The starting design was a 94-residue minibinder set against a histidine kinase/HSP90-like ATPase domain-containing protein from Streptomyces. Its structures and all effects on binding were computed, not measured.

Target sequence: MEYVNLDAQVGDLSGILDPARYLSHLPTISGDLPPGAWAFATDTDHYDFSSRRCVRDLMLRAVRGAGGEEMEVEFQHNCWKHDQDLLIRYAGVSSFVIDPVDEDRGTDLGPVILDEILPHGDGCSHEIACWDGTLTLVCRDLQATWTEATCSSKA

Starting design: GKSMEMETDKEYGGIKVKKLKIKDGKLKIVLENEKGEVKTIELDVNASRQEIFKSLYDVVSEFKPDESEEELKKLADQIYNLVVDFKVVWKRQQ

Predicted structure:
């Protein structure tokens, strides 16, 4: 990641793995991001860790259409934190990389830490850092949709 | 595995996170309230995120017994995110 901080060291953990540099940079690329990517990146809940609609702690549930130009990536909520699932539809996908820290994990990447959306060619890149791996896409645009989630243990 | 320790005075609602430590498969979290009372949480380093949050919530609620549930959850969540960041840094340095 270029702006989202994932490189904090012991002794410099002053708040730490955070989006602050990215959020400061984001206004400077407003004309360079595709409309769907811009809408998702600028959603005020996206990086608000106290929000029930933030990306932190979401769990990767499904990847559909891998190898195609249209892909869906679905994240499951955590019942103790979120109240909605996240579905991201990527259009015009030119690159898809899933990089688990341990090859035995496959798509079991653990919870989301943070993500970063940047201009890339005529579209964007989306890098999603998880505890146990990274998901990276390059696409023409993306559309993020939050849907109400039912949590069997909430009752 | 490698040990890691961080001393800090980061403060959330009058509660200071004094120390975070991972050693010998244990995660230690040292919290201090405005009165100087110290409580220590010790968990397995592989404890679930829900278990980490619950342990933090329990200590925060003991420090602030008259505070609303909504505010207690907010404070516990702020400390939880610092603990998660610490664990991520530790895990990436393995």
């Amino acid at each position: 990641m270029e702006y989202v901080n994932l490189d904090a060291q012991v002794g410099d953990l002053s708040g730490i793995l955070d989006p602050a540099r990215y959020l400061s940079h984001l206004p400077t690329i407003s004309g360079d991001l595709p409309p769907g990517a811009w809408a998702f990146a600028t959603d005020t809940d996206h990086y608000d860790f106290s929000s029930r609609r933030c990306v932190r702690d979401l769990m990767l549930r499904a990847v559909r259409g891998a190898g195609g130009e249209e892909m869906e990536v679905e994240f499951q909520h955590n019942c103790w934190k979120h109240d909605q699932d996240l579905l991201i539809r990527y259009a015009g996908v030119s690159s898809f990389v899933i990089d688990p820290v341990d090859e035995d994990r496959g798509t079991d990447l653990g919870p989301v830490i943070l993500d970063e959306i940047l201009p890339h060619g005529d579209g964007c890149s989306h890098e999603i850092a998880c505890w146990d791996g990274t998901l990276t896409l390059v696409c023409r645009d993306l559309q993020a949709t939050w849907t109400e989630a039912t949590c069997s243990s909430k009752a | 595995g490698k040990s890691m320790e961080m001393e800090t005075d980061k403060e959330y609602g009058g509660i200071k996170v004094k120390k975070l430590k991972i050693k010998d498969g244990k995660l230690k979290i040292v919290l201090e309230n405005e009165k100087g009372e110290v409580k220590t949480i010790e968990l397995d380093v592989n404890a679930s995120r829900q278990e980490i949050f619950k342990s933090l919530y329990d200590v925060v609620s003991e420090f602030k017994p008259d505070e609303s549930e909504e505010e207690l959850k907010k404070l516990a969540d702020q400390i939880y995110n610092l603990v998660v960041d610490f664990k991520v840094v530790w895990k990436r340095q393995q």

The binder's second helix supplied most of the interface. Along it, Tyr80 met target Asp57 and Trp80, Asp85 paired with target Arg56, Val88 lay against target Leu17, Ile113 and Trp131, and Lys91 paired with target Asp132. The first helix sat beside target Trp80, while the first strand and a loop reached target Val10, Leu13 and Ser14. Each trial altered the best design so far, called the current lead.

Trial 1 made R92V in the second helix, where Arg92 had only grazed target Leu6, Ile113, Ala129 and Cys130. With R92V in place, predicted binding stayed level, and the mutation was not kept. Val92 found no lasting partner, and binder Val84 lost its packing against target Trp131. The arginine's glancing contacts had apparently contributed little.

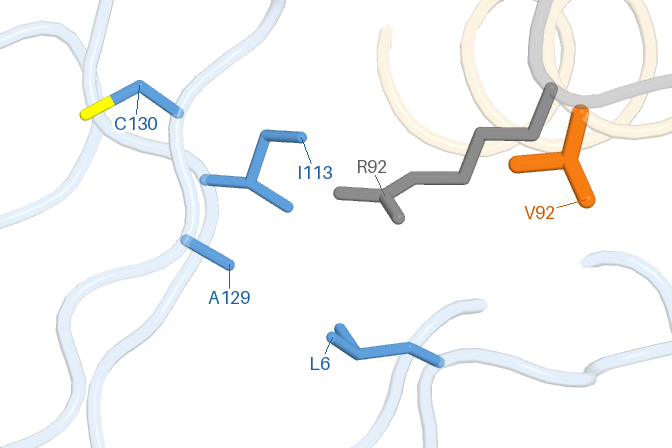
R92V near target Leu6, Ile113, Ala129 and Cys130, with the old side chain gray, the new one orange and target residues blue. Here and below, any dashes link polar atoms that lie close in one sampled model; the text counts only contacts that most of the models share.

Trial 2 introduced N81Y at a second-helix asparagine that rested on target Phe49. In this mutant, modelled binding was preserved, so the current lead stood. Tyr81 reached target Phe49, Arg56, Asp57 and Lys81 and hydrogen-bonded to Asp57, but binder Tyr80 stopped packing against that aspartate. One tyrosine may simply have gained at the other's expense.

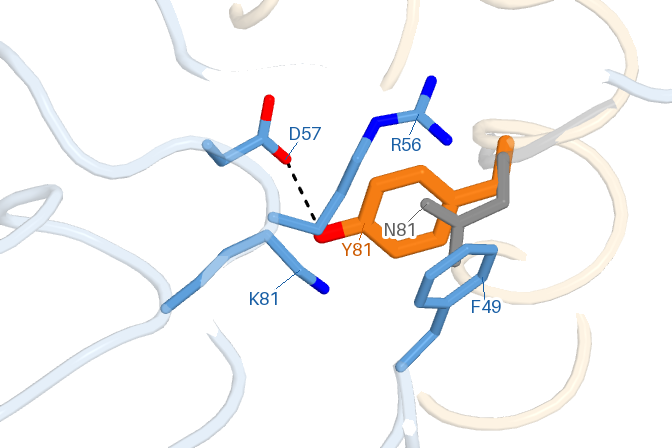
N81Y with target Phe49, Arg56, Asp57 and Lys81.

Trial 3 lengthened a second-helix acid with D77E. Asp77 had brushed target Phe49, Ser50 and Lys81. The mutation left predicted affinity about as it was and was set aside. Glu77 did form a salt bridge with target Lys81, but the cost of desolvating and ordering flexible charged side chains may have cancelled the benefit.

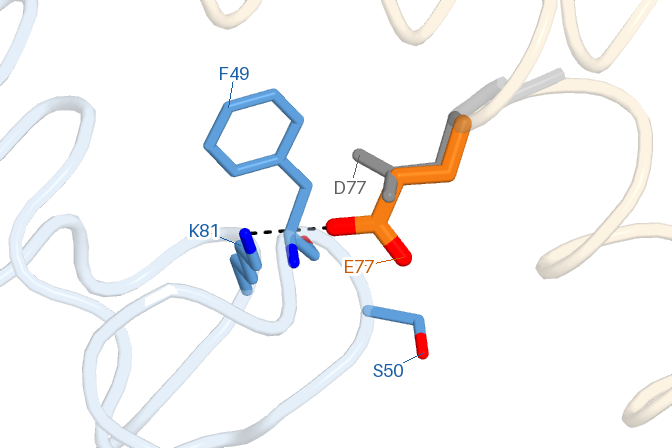
D77E with target Phe49, Ser50 and Lys81.

Trial 4 made D85F in the second helix. Asp85 had lain against target Ile16 and Leu17 and formed a salt bridge with target Arg56. What happened to computed binding was that it went down, and the mutation was dropped. The binder could no longer be placed reliably, leaving no new contacts to interpret. Losing the charge pair was a plausible cause, perhaps compounded by the ring's bulk.

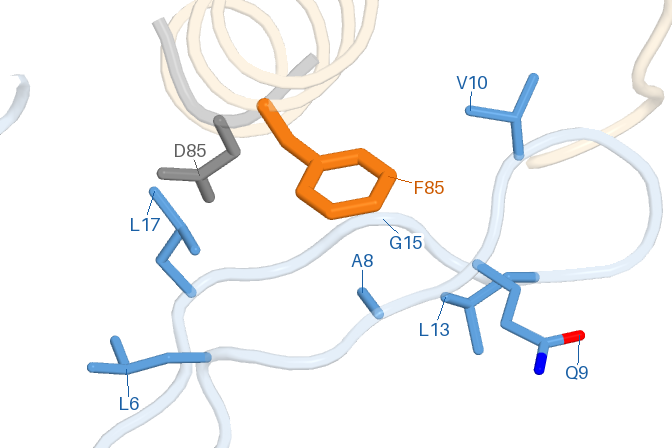
D85F with target residues including Leu6, Val10, Leu13 and Leu17.

Trial 5 tested Y80Q. Binder Tyr80 had hydrogen-bonded to target Asp57 while leaning on both that residue and target Trp80. By prediction, Y80Q probably left the binder holding less tightly, and the current lead stayed. No dependable arrangement of the complex emerged. Glutamine can form hydrogen bonds, but it presumably lacked the reach and flat aromatic face of tyrosine.

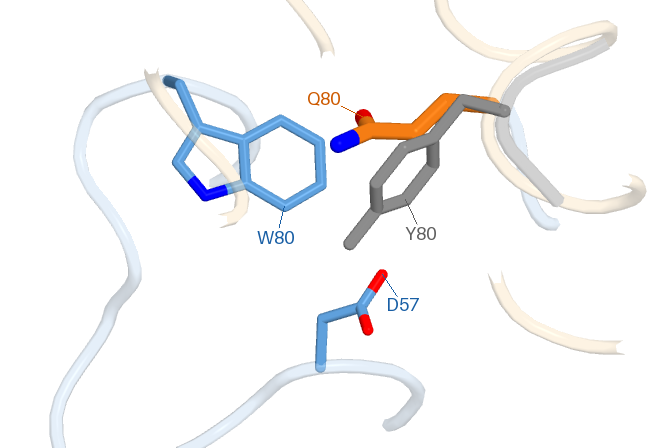
Y80Q with target Asp57 and Trp80.

Trial 6 used D85A to trim the aspartate that met target Ile16, Leu17 and Arg56 down to a methyl group. The result was predicted to be a poorer binder than the current lead and was discarded. Its position on the target was uncertain. Since a small residue had fared poorly too, bulk alone seemed an unlikely explanation, and the missing carboxylate a likelier one.

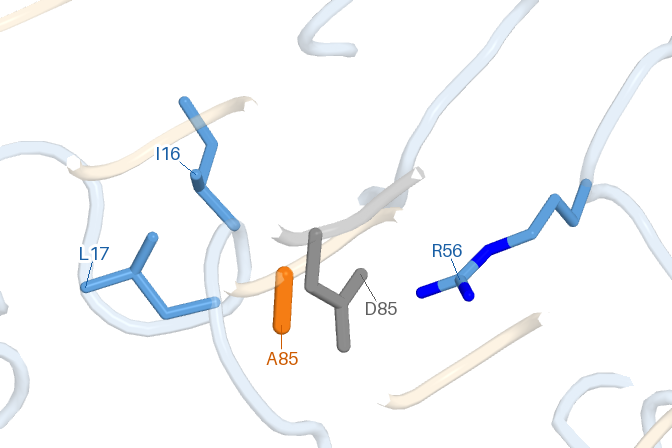
D85A with target Ile16, Leu17 and Arg56.

Trial 7 made D85S, putting a small polar residue where the aspartate had paired with target Arg56. With serine in place, predicted binding fell, so Asp85 was retained. Again the complex had no trustworthy geometry. A short, neutral hydroxyl apparently could not stand in for a negative charge facing arginine.

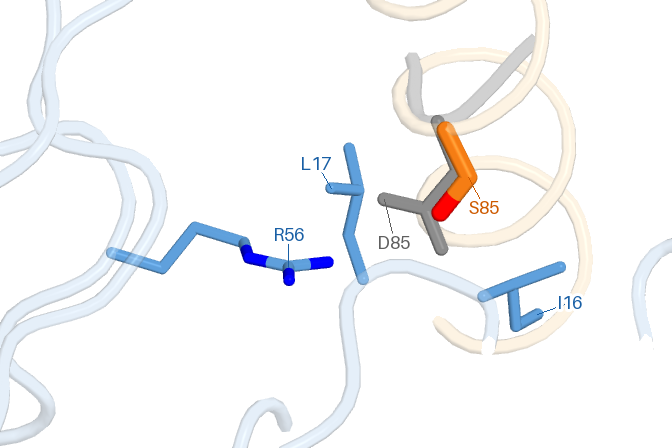
D85S with target Ile16, Leu17 and Arg56.

Trial 8 introduced V88A in the second helix, where Val88 had nestled against target Leu17, Ile113 and Trp131. The mutant showed diminished binding in the prediction and was not kept. It gave no reliable placement from which to read contacts. Alanine lacks valine's branching methyl groups and probably left this hydrophobic patch underfilled.

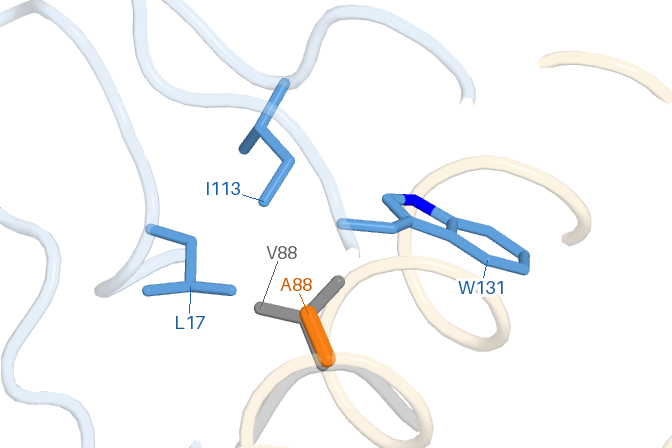
V88A with target Leu17, Ile113 and Trp131.

Trial 9 made K73W earlier in the second helix, where Lys73 had no persistent contact with the target. The mutation improved predicted affinity, and this design became the current lead. Trp73 lay against target Arg52 and Lys81. An indole ring can pack along such long side chains and interact favorably with their charges, which may explain the gain. Removing a lysine near positive residues could also have helped.

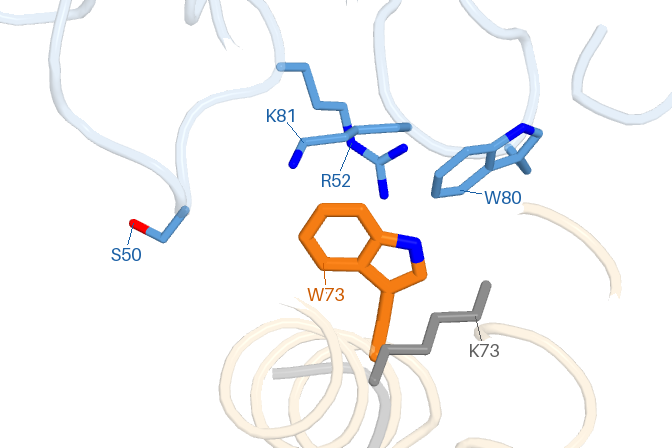
K73W with target Ser50, Arg52, Trp80 and Lys81.

Trial 10 added Y80K to the K73W design, replacing the tyrosine that met target Asp57 and Trp80. What computed binding did was go down, so Tyr80 stayed. Lys80 formed a salt bridge with target Asp57 and still touched target Trp80, but sat close to the like charge of target Lys81. Binder Trp73 gained contact with target Trp80, while binder Asp77 came near target Asp57. These repulsions and the loss of the ring probably outweighed the new salt bridge.

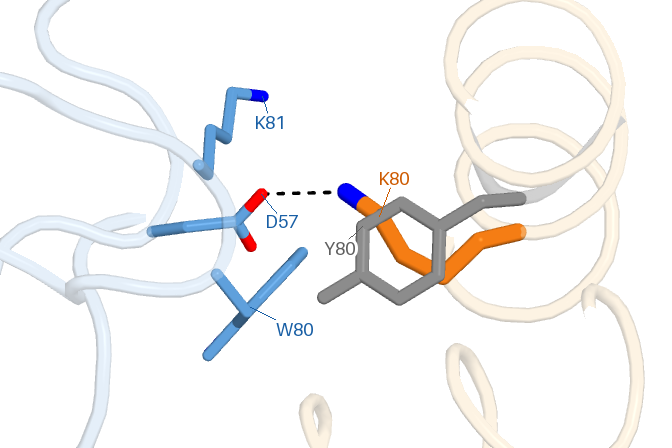
Y80K with target Asp57, Trp80 and Lys81.

Trial 11 made V84F in the second helix. In the current lead, Val84 only skimmed target Arg56 and Trp131. V84F probably left the binder holding far more tightly, according to the prediction, and it was carried forward with K73W. Phe84 packed against target Arg56, Asp57, Pro111, Ile113 and Trp131, and binder Asp85 picked up contact with target Ile16. The ring appeared to fill a largely hydrophobic space that valine had been too short to occupy.

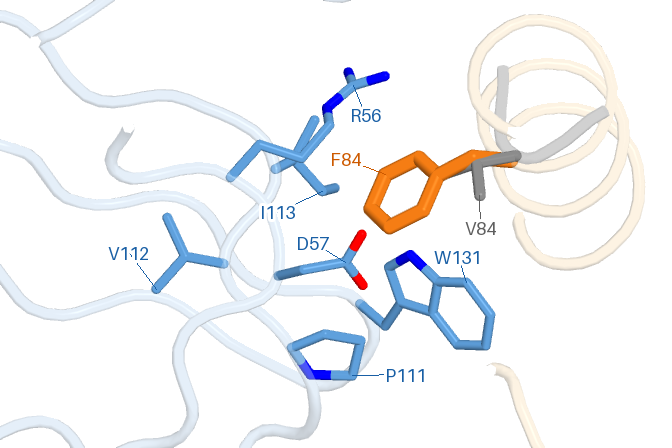
V84F with target Arg56, Asp57, Pro111, Val112, Ile113 and Trp131.

Trial 12 tested D77N, exchanging acid for amide at the residue that lightly touched target Phe49, Ser50 and Lys81. The result was predicted to be a better binder than the current lead and replaced it. Binder Asn77 and Asn81 both gained hydrogen bonds to the backbone of target Phe49. Binder Glu70 also paired with target Arg52, and binder Phe86 met target Leu13. Unlike aspartate or glutamate, asparagine has a side-chain hydrogen-bond donor, which probably helped seat the helix against this loop.

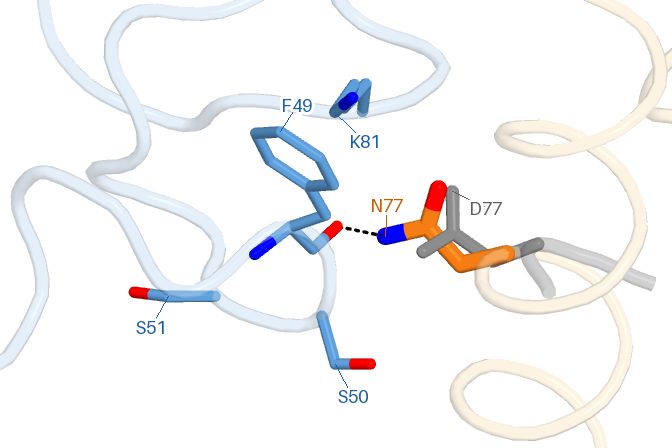
D77N with target Phe49, Ser50, Ser51 and Lys81.

Trial 13 made R49L in the first helix of the current lead, now K73W+D77N+V84F. Arg49 had formed a salt bridge with target Asp57 and lain along target Trp80, Pro111 and Trp131. With leucine in place, predicted binding fell, and the mutation was dropped. Leu49 kept only the contacts with target Pro111 and Trp131. The likely cost was giving up both a polar interaction and target Trp80 with nothing in return.

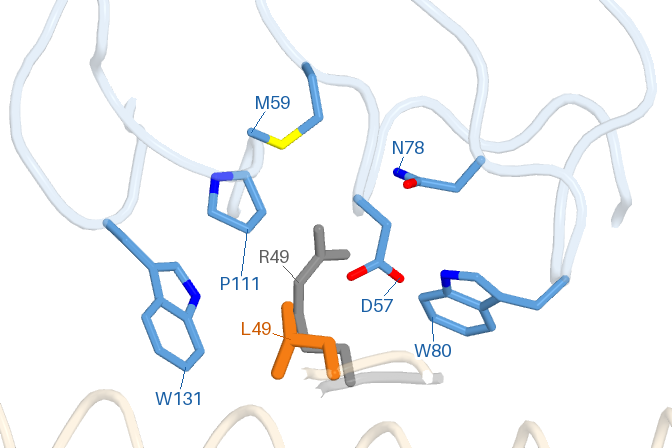
R49L with target Asp57, Trp80, Pro111 and Trp131.

Trial 14 introduced L75I at a second-helix leucine with no regular target partner. Modelled binding was preserved in the mutant, and the current lead stood. Ile75 likewise stayed off the target. Binder Asn81 traded its hydrogen bond to target Phe49 for one to target Arg56, binder Asp85 bonded to the backbone of target Leu17, and binder Val89 met target Val10. These indirect shifts seemed to bring no net benefit.

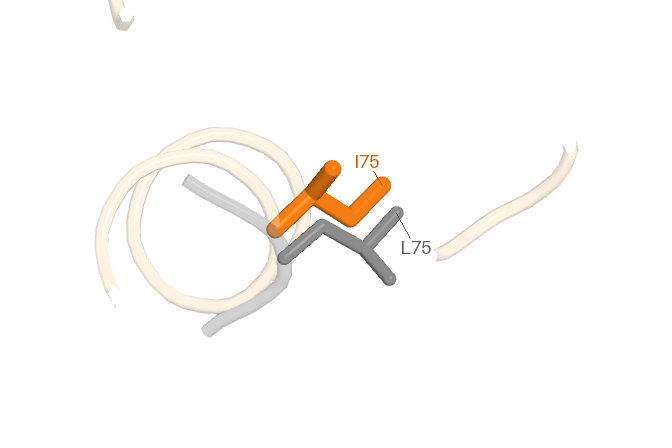
L75I, with no target residue near enough to be drawn.

Trial 15 made L82F in the second helix, where Leu82 had only faint contact with target Leu13. The mutation left predicted affinity essentially unchanged and was not adopted. Phe82 rested more fully on target Leu13 but reached nothing else. An added ring apparently gained little here, in contrast to the better-enclosed site at binder position 84.

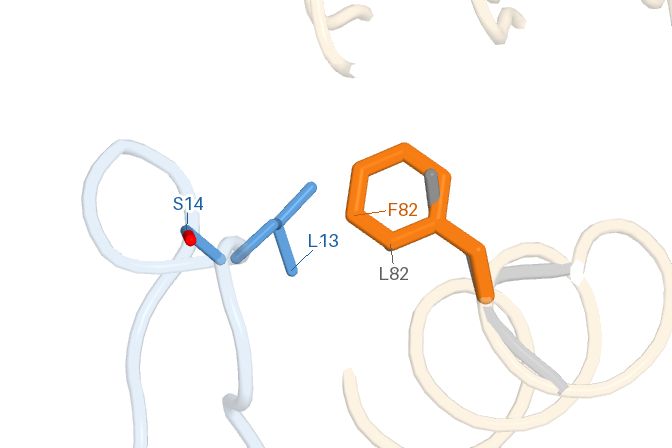
L82F with target Leu13 and Ser14.

Trial 16 tested R49T, shortening the residue that paired with target Asp57 and touched target Trp80, Pro111 and Trp131. What happened to computed binding was that it stayed put, so Arg49 remained. Thr49 kept the packing and hydrogen-bonded to target Trp80. Elsewhere, binder Asn81 switched its hydrogen bond from target Phe49 to Arg56, and binder Asp85 gained contacts with target Gly15 and the Leu17 backbone. Binder Glu70 and Val88 lost target Arg52 and Trp131, respectively. The comparison with leucine suggested that the salt bridge was dispensable if the replacement still engaged target Trp80 and made a polar contact.

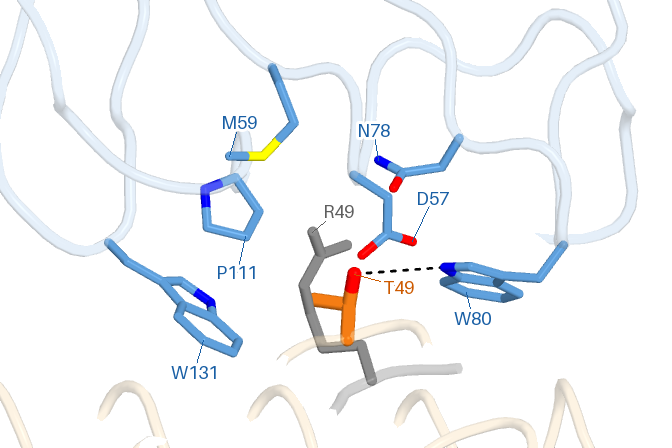
R49T with target Asp57, Trp80, Pro111 and Trp131.

Trial 17 made D85M. In the current lead, Asp85 touched target Leu17 and paired with target Arg56. The prediction was that D85M probably left the binder holding less tightly, and it was not kept. Met85 still met target Leu17 but could form no salt bridge. New contacts from binder Met6 to target Gly11 and Asp12, and from binder Leu82 to target Leu13, did not compensate, again pointing to the lost charge.

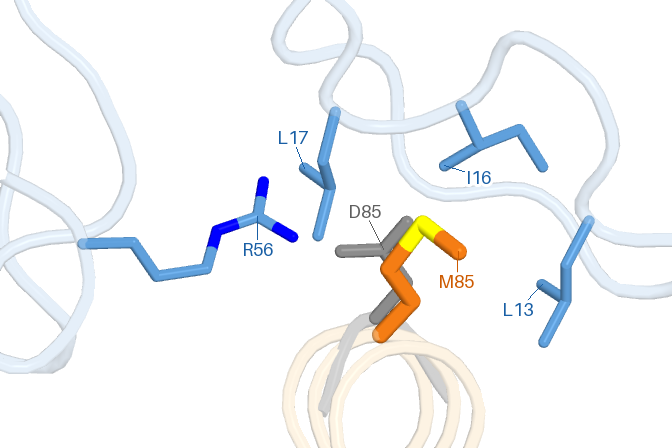
D85M with target Leu13, Ile16, Leu17 and Arg56.

The best design overall was K73W+D77N+V84F, from trial 12. It had a confidently modelled interface and was predicted to bind far better than the starting design.

Final design: GKSMEMETDKEYGGIKVKKLKIKDGKLKIVLENEKGEVKTIELDVNASRQEIFKSLYDVVSEFKPDESEEELWKLANQIYNLVFDFKVVWKRQQ

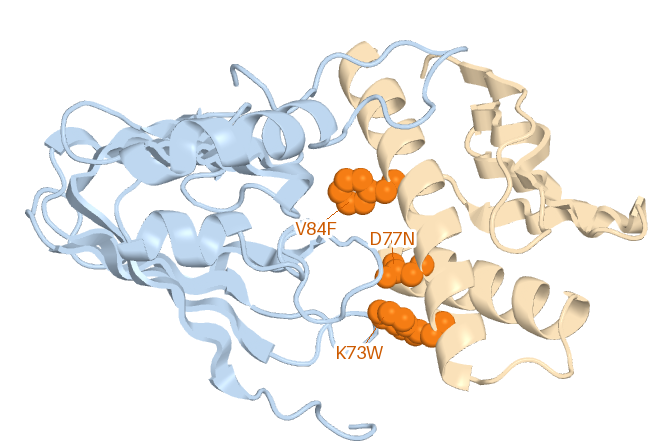
The whole final complex, with the target pale blue, the binder pale orange and the side chains changed by K73W+D77N+V84F as orange spheres.

Against this target, the predictions favored an interface carried by one face of the binder's second helix. The largest gain came from an aromatic ring at binder position 84, beside a valine at 88, together covering target Ile113 and Trp131. They also favored tyrosine at 80 against target Asp57 and Trp80, aspartate at 85 opposite target Arg56, tryptophan at 73 along target Arg52 and Lys81, and a neutral hydrogen-bond donor at 77 facing the backbone of target Phe49. In the first helix, position 49 accepted arginine or threonine, each combining packing with a polar contact.

The changes to avoid, by these predictions, were removing the charge at binder position 85, replacing the ring at 80 with a flexible polar or positive side chain, shrinking 88, and placing leucine at 49. The mutations tried at binder positions 75, 81, 82 and 92 made little predicted difference, even when they added contacts.